A tryptophan on one of the target's loops marked the binding site, which also took in nearby phenylalanines and a short, leucine-bearing helix. The target was a DUF1877 domain-containing protein from Actinomycetes, and the sequence used may be a single domain of it.

Target sequence: MGIRYYAYAFDSDQTEKALADPLTVIGSDPLADALGLEPGFTHGVTDFRQSLPERDFLYLDKAWQHLQRLTARRSSGAGARAAYRMFEGQVTNTDGGFTWRPWVRALPPHEVEPIARDLETISDADIEAGLGGFCSSSQSLESELAYATQFLHRARDFADAVASEGRGFAYMIG

Starting design, a 78-residue minibinder with three helices: GRTITPEQVRDLVLSRERRRLFRLSREGIPVSDREAQRIFDEFIARNSDFFNQPEPVSLEEMGRILQEGDEFFRRRVQ

The predicted pose of the binder on its target:
């Protein structure tokens, strides 16, 4: 599945606009932003560093599915974690495995704080425990654990930065 | 790294064309999901040697395929 996650922070004075249409604060070429390519890239070389500062833009590659599943249920079994709000999304697949309609959502500043707090409480052991139930690939569990952990840390840092500046963010899964 | 996998390039083609078609739809130029999928599948099939290779590819190869994809979809949507 080639469905990827992108998030863009916005200043609090953009909240009404972002909630009305998240696409007004989401970049026009999110994958180019994630890979450090100029918009409309046809050639050129980059070191694969994203075009925007980490405090302004989050790229989770395909790891969003691991993080969505991890946050959809607490280890105690008592419903979704607060962080699920940033990973929630339903992308309907066609027979080709893709949808042409992305999932988008804007989160106002007041929703980011509990997300950031929750992400800080998710330990690497929690990731390992959650992945053991979802990893059935012939790839080693160690490789999938490292992948999911790397992106959890990026999500945590992004949410913390957004919350600390009183900002919101919008995300796209597609 | 200066290389990328064929699977990643396939995803780049998909992502760029999905965003383009989505923008066109918002501008009143409709392309059905079925038609978009058919065009994408045709592009992948025409380039199956590239997409089925096991080795990573260079950024230059990626750029070439992305440019070819942009032209391929533009001709069929317009």
């Amino acid at each position: 599945m080639g469905i990827r996650y992108y998030a863009y922070a916005f200043d609090s004075d953009q909240t009404e606009k972002a909630l009305a249409d998240p696409l007004t604060v989401i970049g026009s070429d999110p994958l180019a932003d994630a890979l450090g390519l100029e918009p409309g890239f046809t050639h050129g070389v980059t070191d694969f560093r994203q075009s925007l500062p980490e405090r302004d833009f989050l790229y989770l590659d395909k790891a969003w599915q691991h993080l969505q599943r991890l946050t959809a249920r607490r280890s105690s079994g008592a419903g979704a974690r607060a962080a699920y709000r940033m990973f929630e999304g339903q992308v309907t697949n066609t027979d080709g495995g893709f949808t042409w309609r992305p999932w988008v959502r804007a989160l106002p500043p007041h929703e980011v704080e509990p997300i950031a707090r929750d992400l800080e409480t998710i330990s690497d052991a929690d990731i390992e425990a959650g992945l053991g139930g979802f990893c059935s690939s012939s790839q080693s569990l160690e490789s999938e654990l490292a992948y999911a952990t790397q992106f959890l840390h990026r999500a945590r840092d992004f949410a913390d930065a957004v919350a600390s500046e009183g900002r919101g963010f919008a995300y796209m899964i597609g | 790294g200066r290389t990328i996998t064929p699977e990643q390039v396939r995803d780049l083609v998909l992502s760029r064309e999905r965003r383009r078609l989505f923008r066109l739809s918002r501008e009143g130029i409709p392309v059905s999901d079925r038609e978009a999928q058919r065009i994408f599948d045709e592009f992948i099939a025409r380039n199956s040697d590239f997409f089925n290779q096991p080795e990573p590819v260079s950024l230059e190869e990626m750029g070439r395929i992305l440019q070819e994809g942009d032209e391929f979809f533009r001709r069929r949507v317009q």

All structures and effects described here came from modelling, and none was measured in the laboratory. Each variant was ranked against the parent, meaning the best design up to that point. Swap positions always refer to the binder.

## Variant 1: position 11

Swapping D to E at position 11, in helix 1, left predicted affinity about the same. The aspartate had formed salt bridges with target R4 and K62, while the longer glutamate kept only the bridge to R4. Either acid apparently served in this background, and the parent was retained.

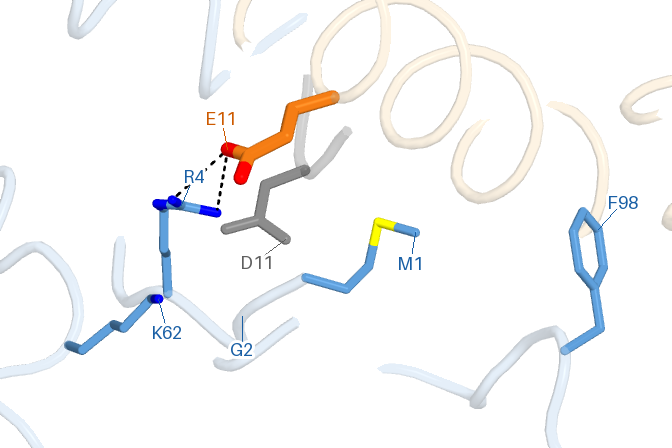
D to E at position 11, with the old side chain gray, the new one orange and target residues, including R4 and K62, blue. Here and below, any dashes link polar atoms that lie close in one sampled model; the text goes by what most predictions agree on, which may be fewer bonds.

## Variant 2: positions 16, 37 and 59

With R to I at position 16, Q to N at position 37 and L to W at position 59, one in each helix, predicted affinity decreased sharply. Binder R16 had grazed target D29, binder Q37 had hydrogen-bonded to target T94, and binder L59 had rested on target V45 and F48. The variant could not be placed reliably, so the cause remained unclear.

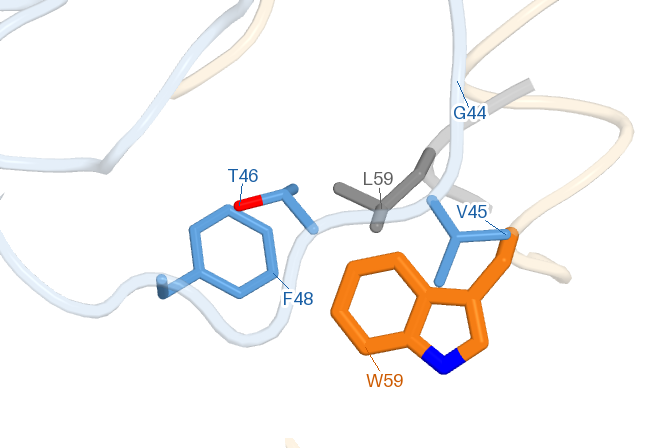
L to W at position 59, near target V45 and F48.

## Variant 3: positions 14 and 37

L to E at position 14 and Q to H at position 37 were together predicted to strengthen binding. Position 14 gave up its packing on target F98, while the histidine in helix 2 settled against that ring in place of glutamine's hydrogen bond to target T94. The binder shifted, bringing its L12 onto target A32 and its S15 onto target L31. The new seating may explain the gain, although neither swap was isolated. Both were carried forward.

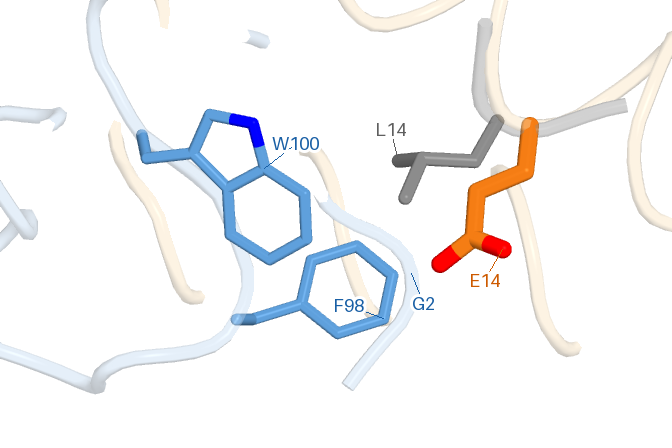
L to E at position 14, near target F98 and W100.

## Variant 4: position 62

Predicted affinity increased with M to A at position 62, in helix 3. The methionine had lain against target L37 and F41, whereas alanine made no lasting contact, so the contacts did not explain the improvement. This variant became the parent.

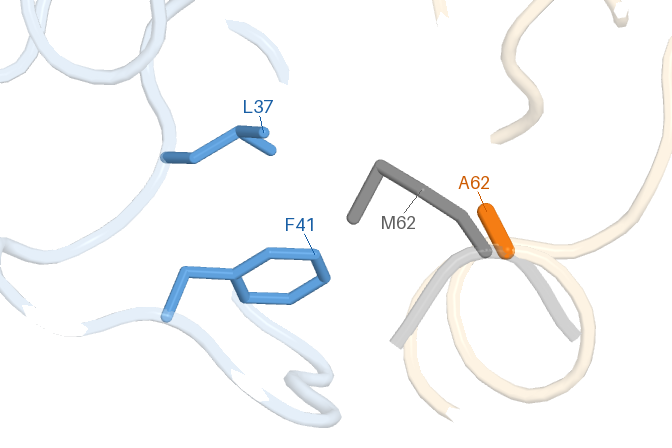
M to A at position 62, beside target L37 and F41.

## Variant 5: positions 17, 33 and 36

For E to I at position 17, D to Y at position 33 and A to K at position 36, the predicted effect was negative. In helix 2, binder D33 had hydrogen-bonded to target T94, T99 and the backbone from G96 to T99. Tyrosine merely leaned on the threonines, and positions 17 and 36 lost touch with target F98. A small carboxylate suits a loop's backbone amides, so its removal plausibly contributed.

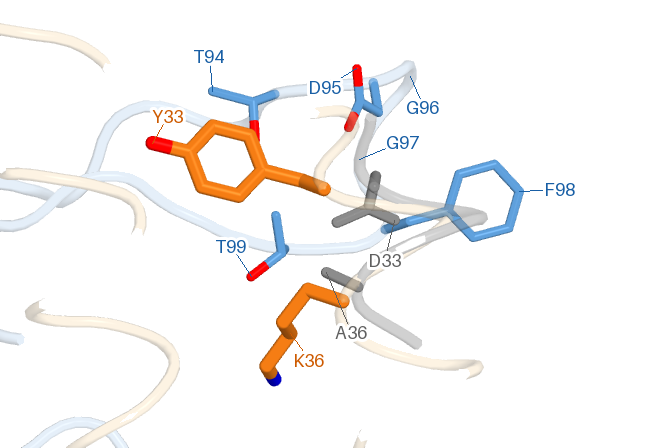
D to Y at position 33 and A to K at position 36, along target T94 to T99.

## Variant 6: positions 22, 33 and 36

A variant with F to W at position 22, D to E at position 33 and A to V at position 36 was predicted to bind worse. The tryptophan, in helix 1, stayed on target L23 and P102 and traded R101 for V104. Glutamate preserved the backbone hydrogen bonds but lost the one to the side chain of target T99, and valine still met target F98. All three side chains grew, perhaps straining the fit, but the contacts showed no clear culprit.

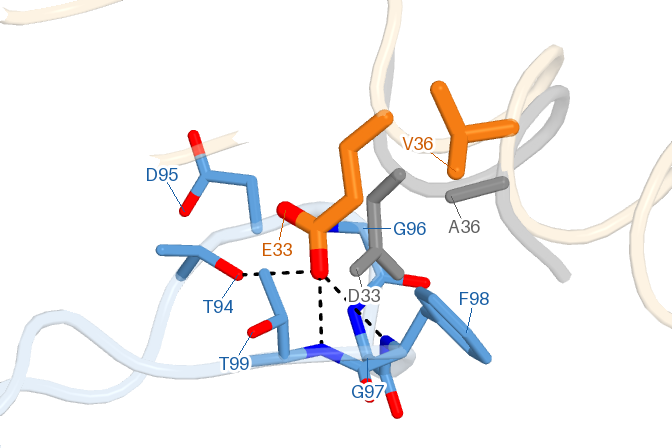
D to E at position 33 and A to V at position 36, near target T94, F98 and T99.

## Variant 7: position 19

R to S at position 19, in helix 1, was predicted to weaken binding. Arginine had hydrogen-bonded to the backbone of target G27 and lain against P30 and M172. Serine only brushed target S28 and P30, and was probably too short to span the gap.

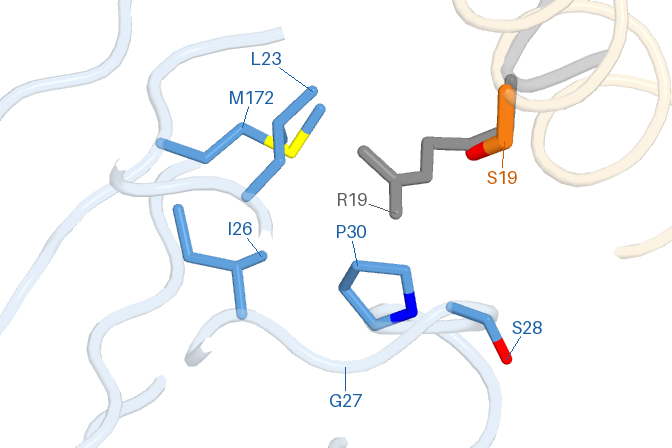
R to S at position 19, near target G27, P30 and M172.

## Variant 8: positions 12 and 18

Combining L to A at position 12 with R to N at position 18 had a strongly negative predicted effect. Binder L12 had nestled among target L31, A32, L35 and L37, while binder R18 had lain on target W100 and bonded to the backbone of target F98. No dependable complex emerged. Shortening these helix 1 residues may have removed anchors at both patches, though their shares could not be separated.

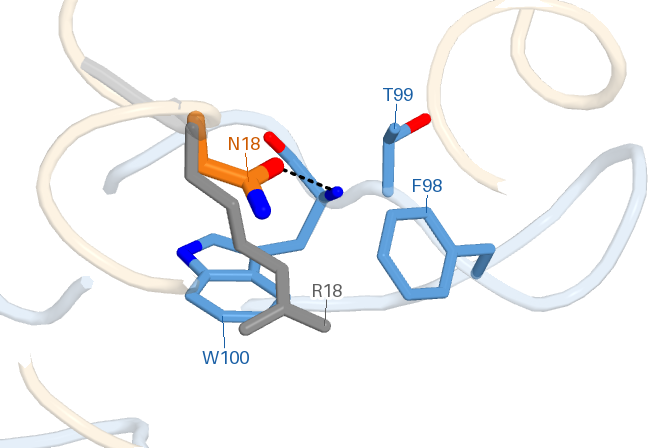
R to N at position 18, beside target F98, T99 and W100.

## Variant 9: position 12

On its own, L to Y at position 12 greatly decreased predicted affinity. Tyrosine still touched target L31 and L35 but exchanged A32 and L37 for R4 and F48. Farther away, binder D33 lost its hydrogen bonds to target T94 and G96. A bulky ring with a polar tip seemed a poor match for this aliphatic patch.

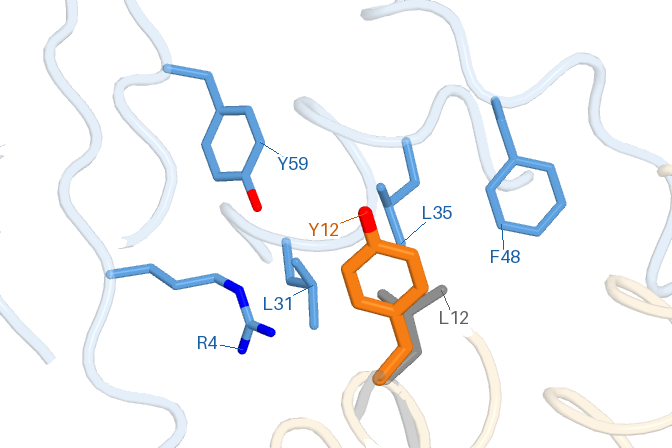
L to Y at position 12, with the old binder overlaid on the new pose, near target R4, L31, L35 and F48.

## Variant 10: positions 8 and 15

With Q to M at position 8 and S to W at position 15, both in helix 1, the design was predicted to bind far worse. The glutamine had only skimmed target L35, while the serine had sat against target L31. Tryptophan may not have fitted in serine's space, but the swaps were not separated and there was no trustworthy pose to inspect.

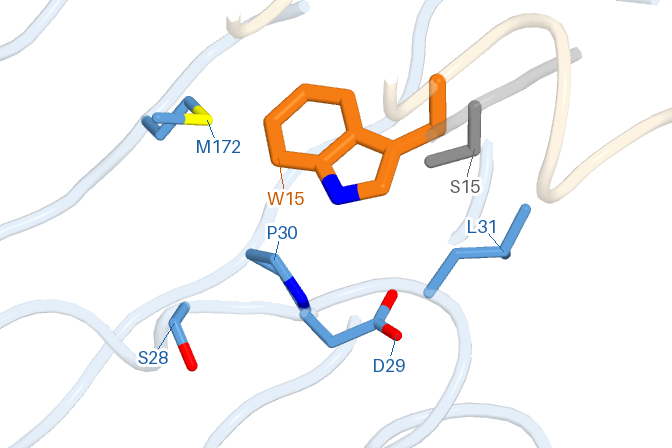
S to W at position 15, near target D29, P30 and L31.

## Variant 11: position 37

The predicted effect of H to V at position 37 was negative. Valine touched target F98 as histidine had, but binder F40 lost its contact with that residue. The flat histidine ring may have supported this aromatic cluster better than a short, branched side chain.

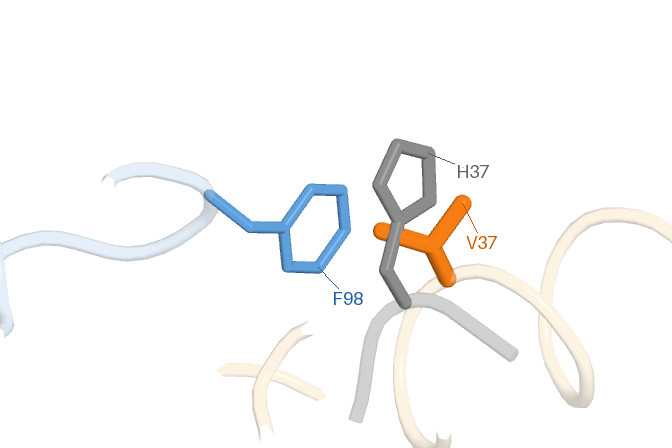
H to V at position 37, beside target F98.

## Variant 12: positions 14, 21 and 66

E to M at position 14, L to V at position 21 and L to Y at position 66 together increased predicted affinity. Where glutamate had hardly reached target F98, the flexible, nonpolar methionine fitted against target M1, F98 and W100. Position 21 moved from target T99 to W100, and the tyrosine in helix 3 kept leucine's contact with target F41 while adding a hydrogen bond to target D29.

The binder also shifted: its E17 met target W100, its R18 switched backbone partners from target F98 to T99, and its R16 lost a salt bridge with target D29. All three swaps entered the new parent.

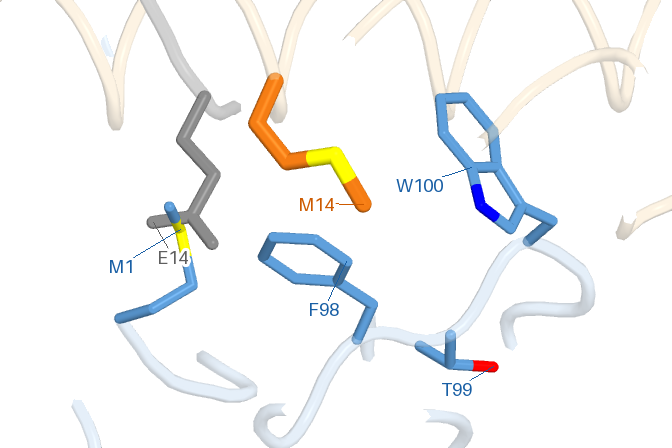
E to M at position 14, near target M1, F98 and W100.

## Variant 13: position 66

Reverting Y to L at position 66 was predicted to weaken binding. Leucine held neither target D29 nor F41, and binder R19 lost its bonds to the backbone of target L23 and I26. Binder R16 regained its salt bridge with target D29, evidently without making up the difference. This single swap showed that the tyrosine mattered in itself, probably by offering both a ring and a hydroxyl.

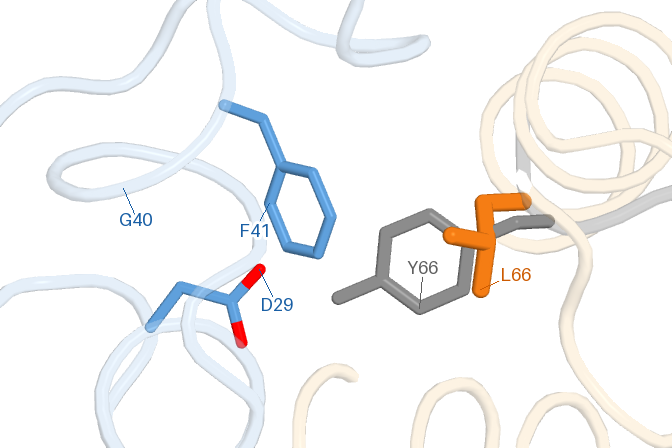
Y to L at position 66, near target D29, G40 and F41.

## Variant 14: positions 11 and 66

When D to E at position 11 accompanied Y to L at position 66, predicted affinity decreased steeply. Glutamate kept the salt bridge with target R4, and leucine touched target F41 and T42 but could not bond to D29. The binder moved, and its M14 and E17 left target W100. Since the loss exceeded that from leucine alone, the longer acid seemed less acceptable here than in the starting design.

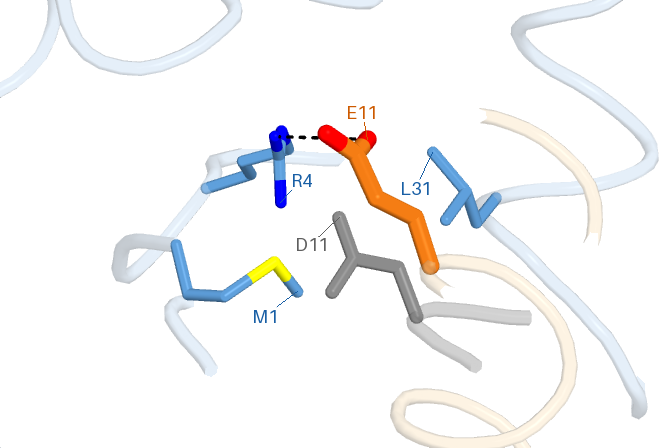
D to E at position 11, near target M1, R4 and L31.

## Variant 15: positions 37, 63 and 66

H to K at position 37, G to A at position 63 and Y to L at position 66 were jointly predicted to weaken binding greatly. Lysine kept target F98 but lost D95, alanine pressed on target F41, and the hydrogen bond to target D29 disappeared. In the altered pose, binder M14 and E17 again came off target W100. The lysine, the alanine or both probably added to the cost of losing tyrosine.

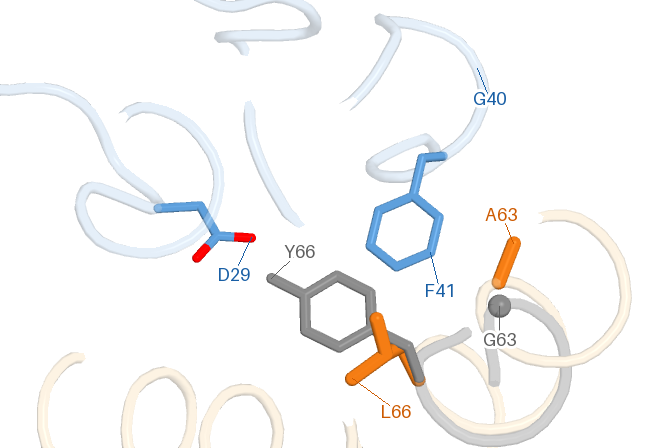
Y to L at position 66 and G to A at position 63, near target D29, G40 and F41.

## Variant 16: positions 33 and 36

The variant carrying D to I at position 33 and A to W at position 36 was predicted to bind much worse. In the parent, both positions had touched target W100, and the aspartate had formed a salt bridge with target R101. Both replacements lay on target F98 instead. The binder was displaced, separating its D11 from target R4 and its M14 from target F98 and W100. Lost charge, added bulk or both could have been responsible.

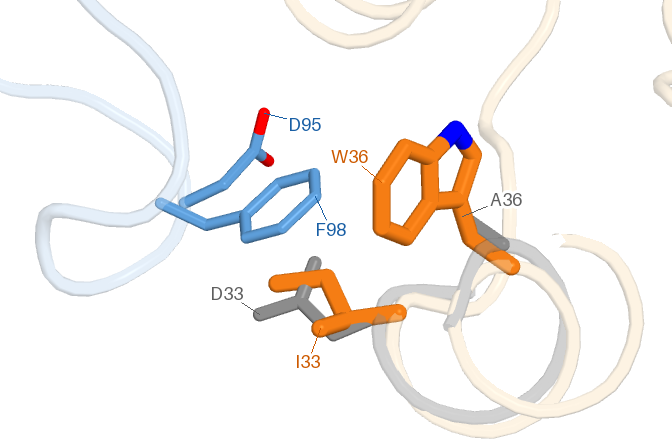
D to I at position 33 and A to W at position 36, with the old binder overlaid on the new pose, near target D95 and F98.

## Variant 17: positions 23, 33 and 36

R to V at position 23, D to F at position 33 and A to F at position 36 had a roughly neutral predicted effect. Position 23 remained at the fringe of target L23. Binder F33 lay against target T94, T99 and R101, and binder F36 against target F98 and T99. This new packing may have offset the loss of the salt bridge and of contacts with target W100. The parent was kept.

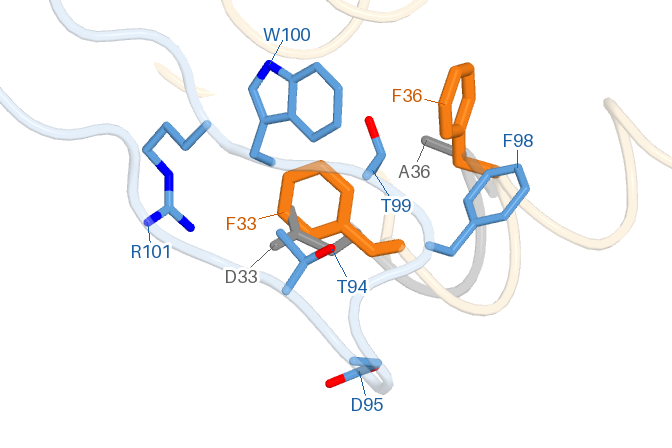
D to F at position 33 and A to F at position 36, near target T94, F98, T99 and R101.

## Variant 18: position 36

Made alone, A to F at position 36 caused a large decrease in predicted affinity. The ring met target F98 and T99 instead of W100, and the binder shifted, drawing its M14 and E17 away from that tryptophan. Variant 17 had lost those contacts too without an overall penalty, so the cost of bulk here seemed to depend on accompanying swaps, most plausibly the one at neighbouring position 33.

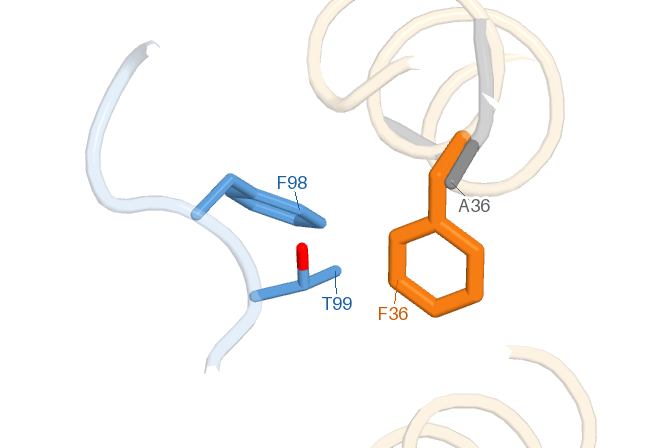
A to F at position 36, with the old binder overlaid on the new pose, beside target F98 and T99.

## What the predictions favored

Variant 12 was the best design overall and was predicted to bind far better than the start, with a confidently modelled interface. Its net swaps were L to M at position 14, L to V at position 21, Q to H at position 37, M to A at position 62 and L to Y at position 66.

Final sequence: GRTITPEQVRDLVMSRERRRVFRLSREGIPVSDREAHRIFDEFIARNSDFFNQPEPVSLEEAGRIYQEGDEFFRRRVQ

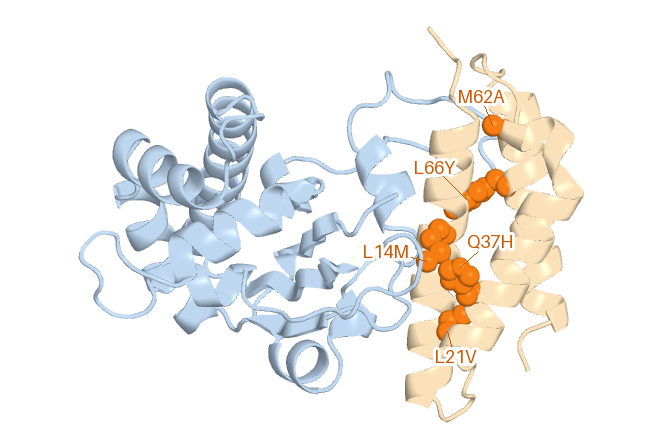
The whole final complex, with the target pale blue, the binder pale orange and side chains that differ from the start as orange spheres.

The predictions favored a binder that surrounded target W100, here with M14, E17, R18 and V21 from helix 1, D33, A36 and F40 from helix 2, and F73 from helix 3. Single swaps gave the clearest preferences: leucine at position 12 for the target's aliphatic patch, a long arginine at 19 to reach its backbone, histidine at 37 against target F98, a small alanine at 62, and tyrosine at 66 to link target D29 and F41. Combined swaps more tentatively supported aspartate at positions 11 and 33, opposite target R4 and R101, along with methionine at 14, a small residue at 15 and arginine at 18.

The changes to avoid were tyrosine at position 12, a short side chain at 19, valine at 37 and leucine at 66. The predictions also disfavored enlarging position 36, which was tolerated only when positions 23 and 33 changed with it.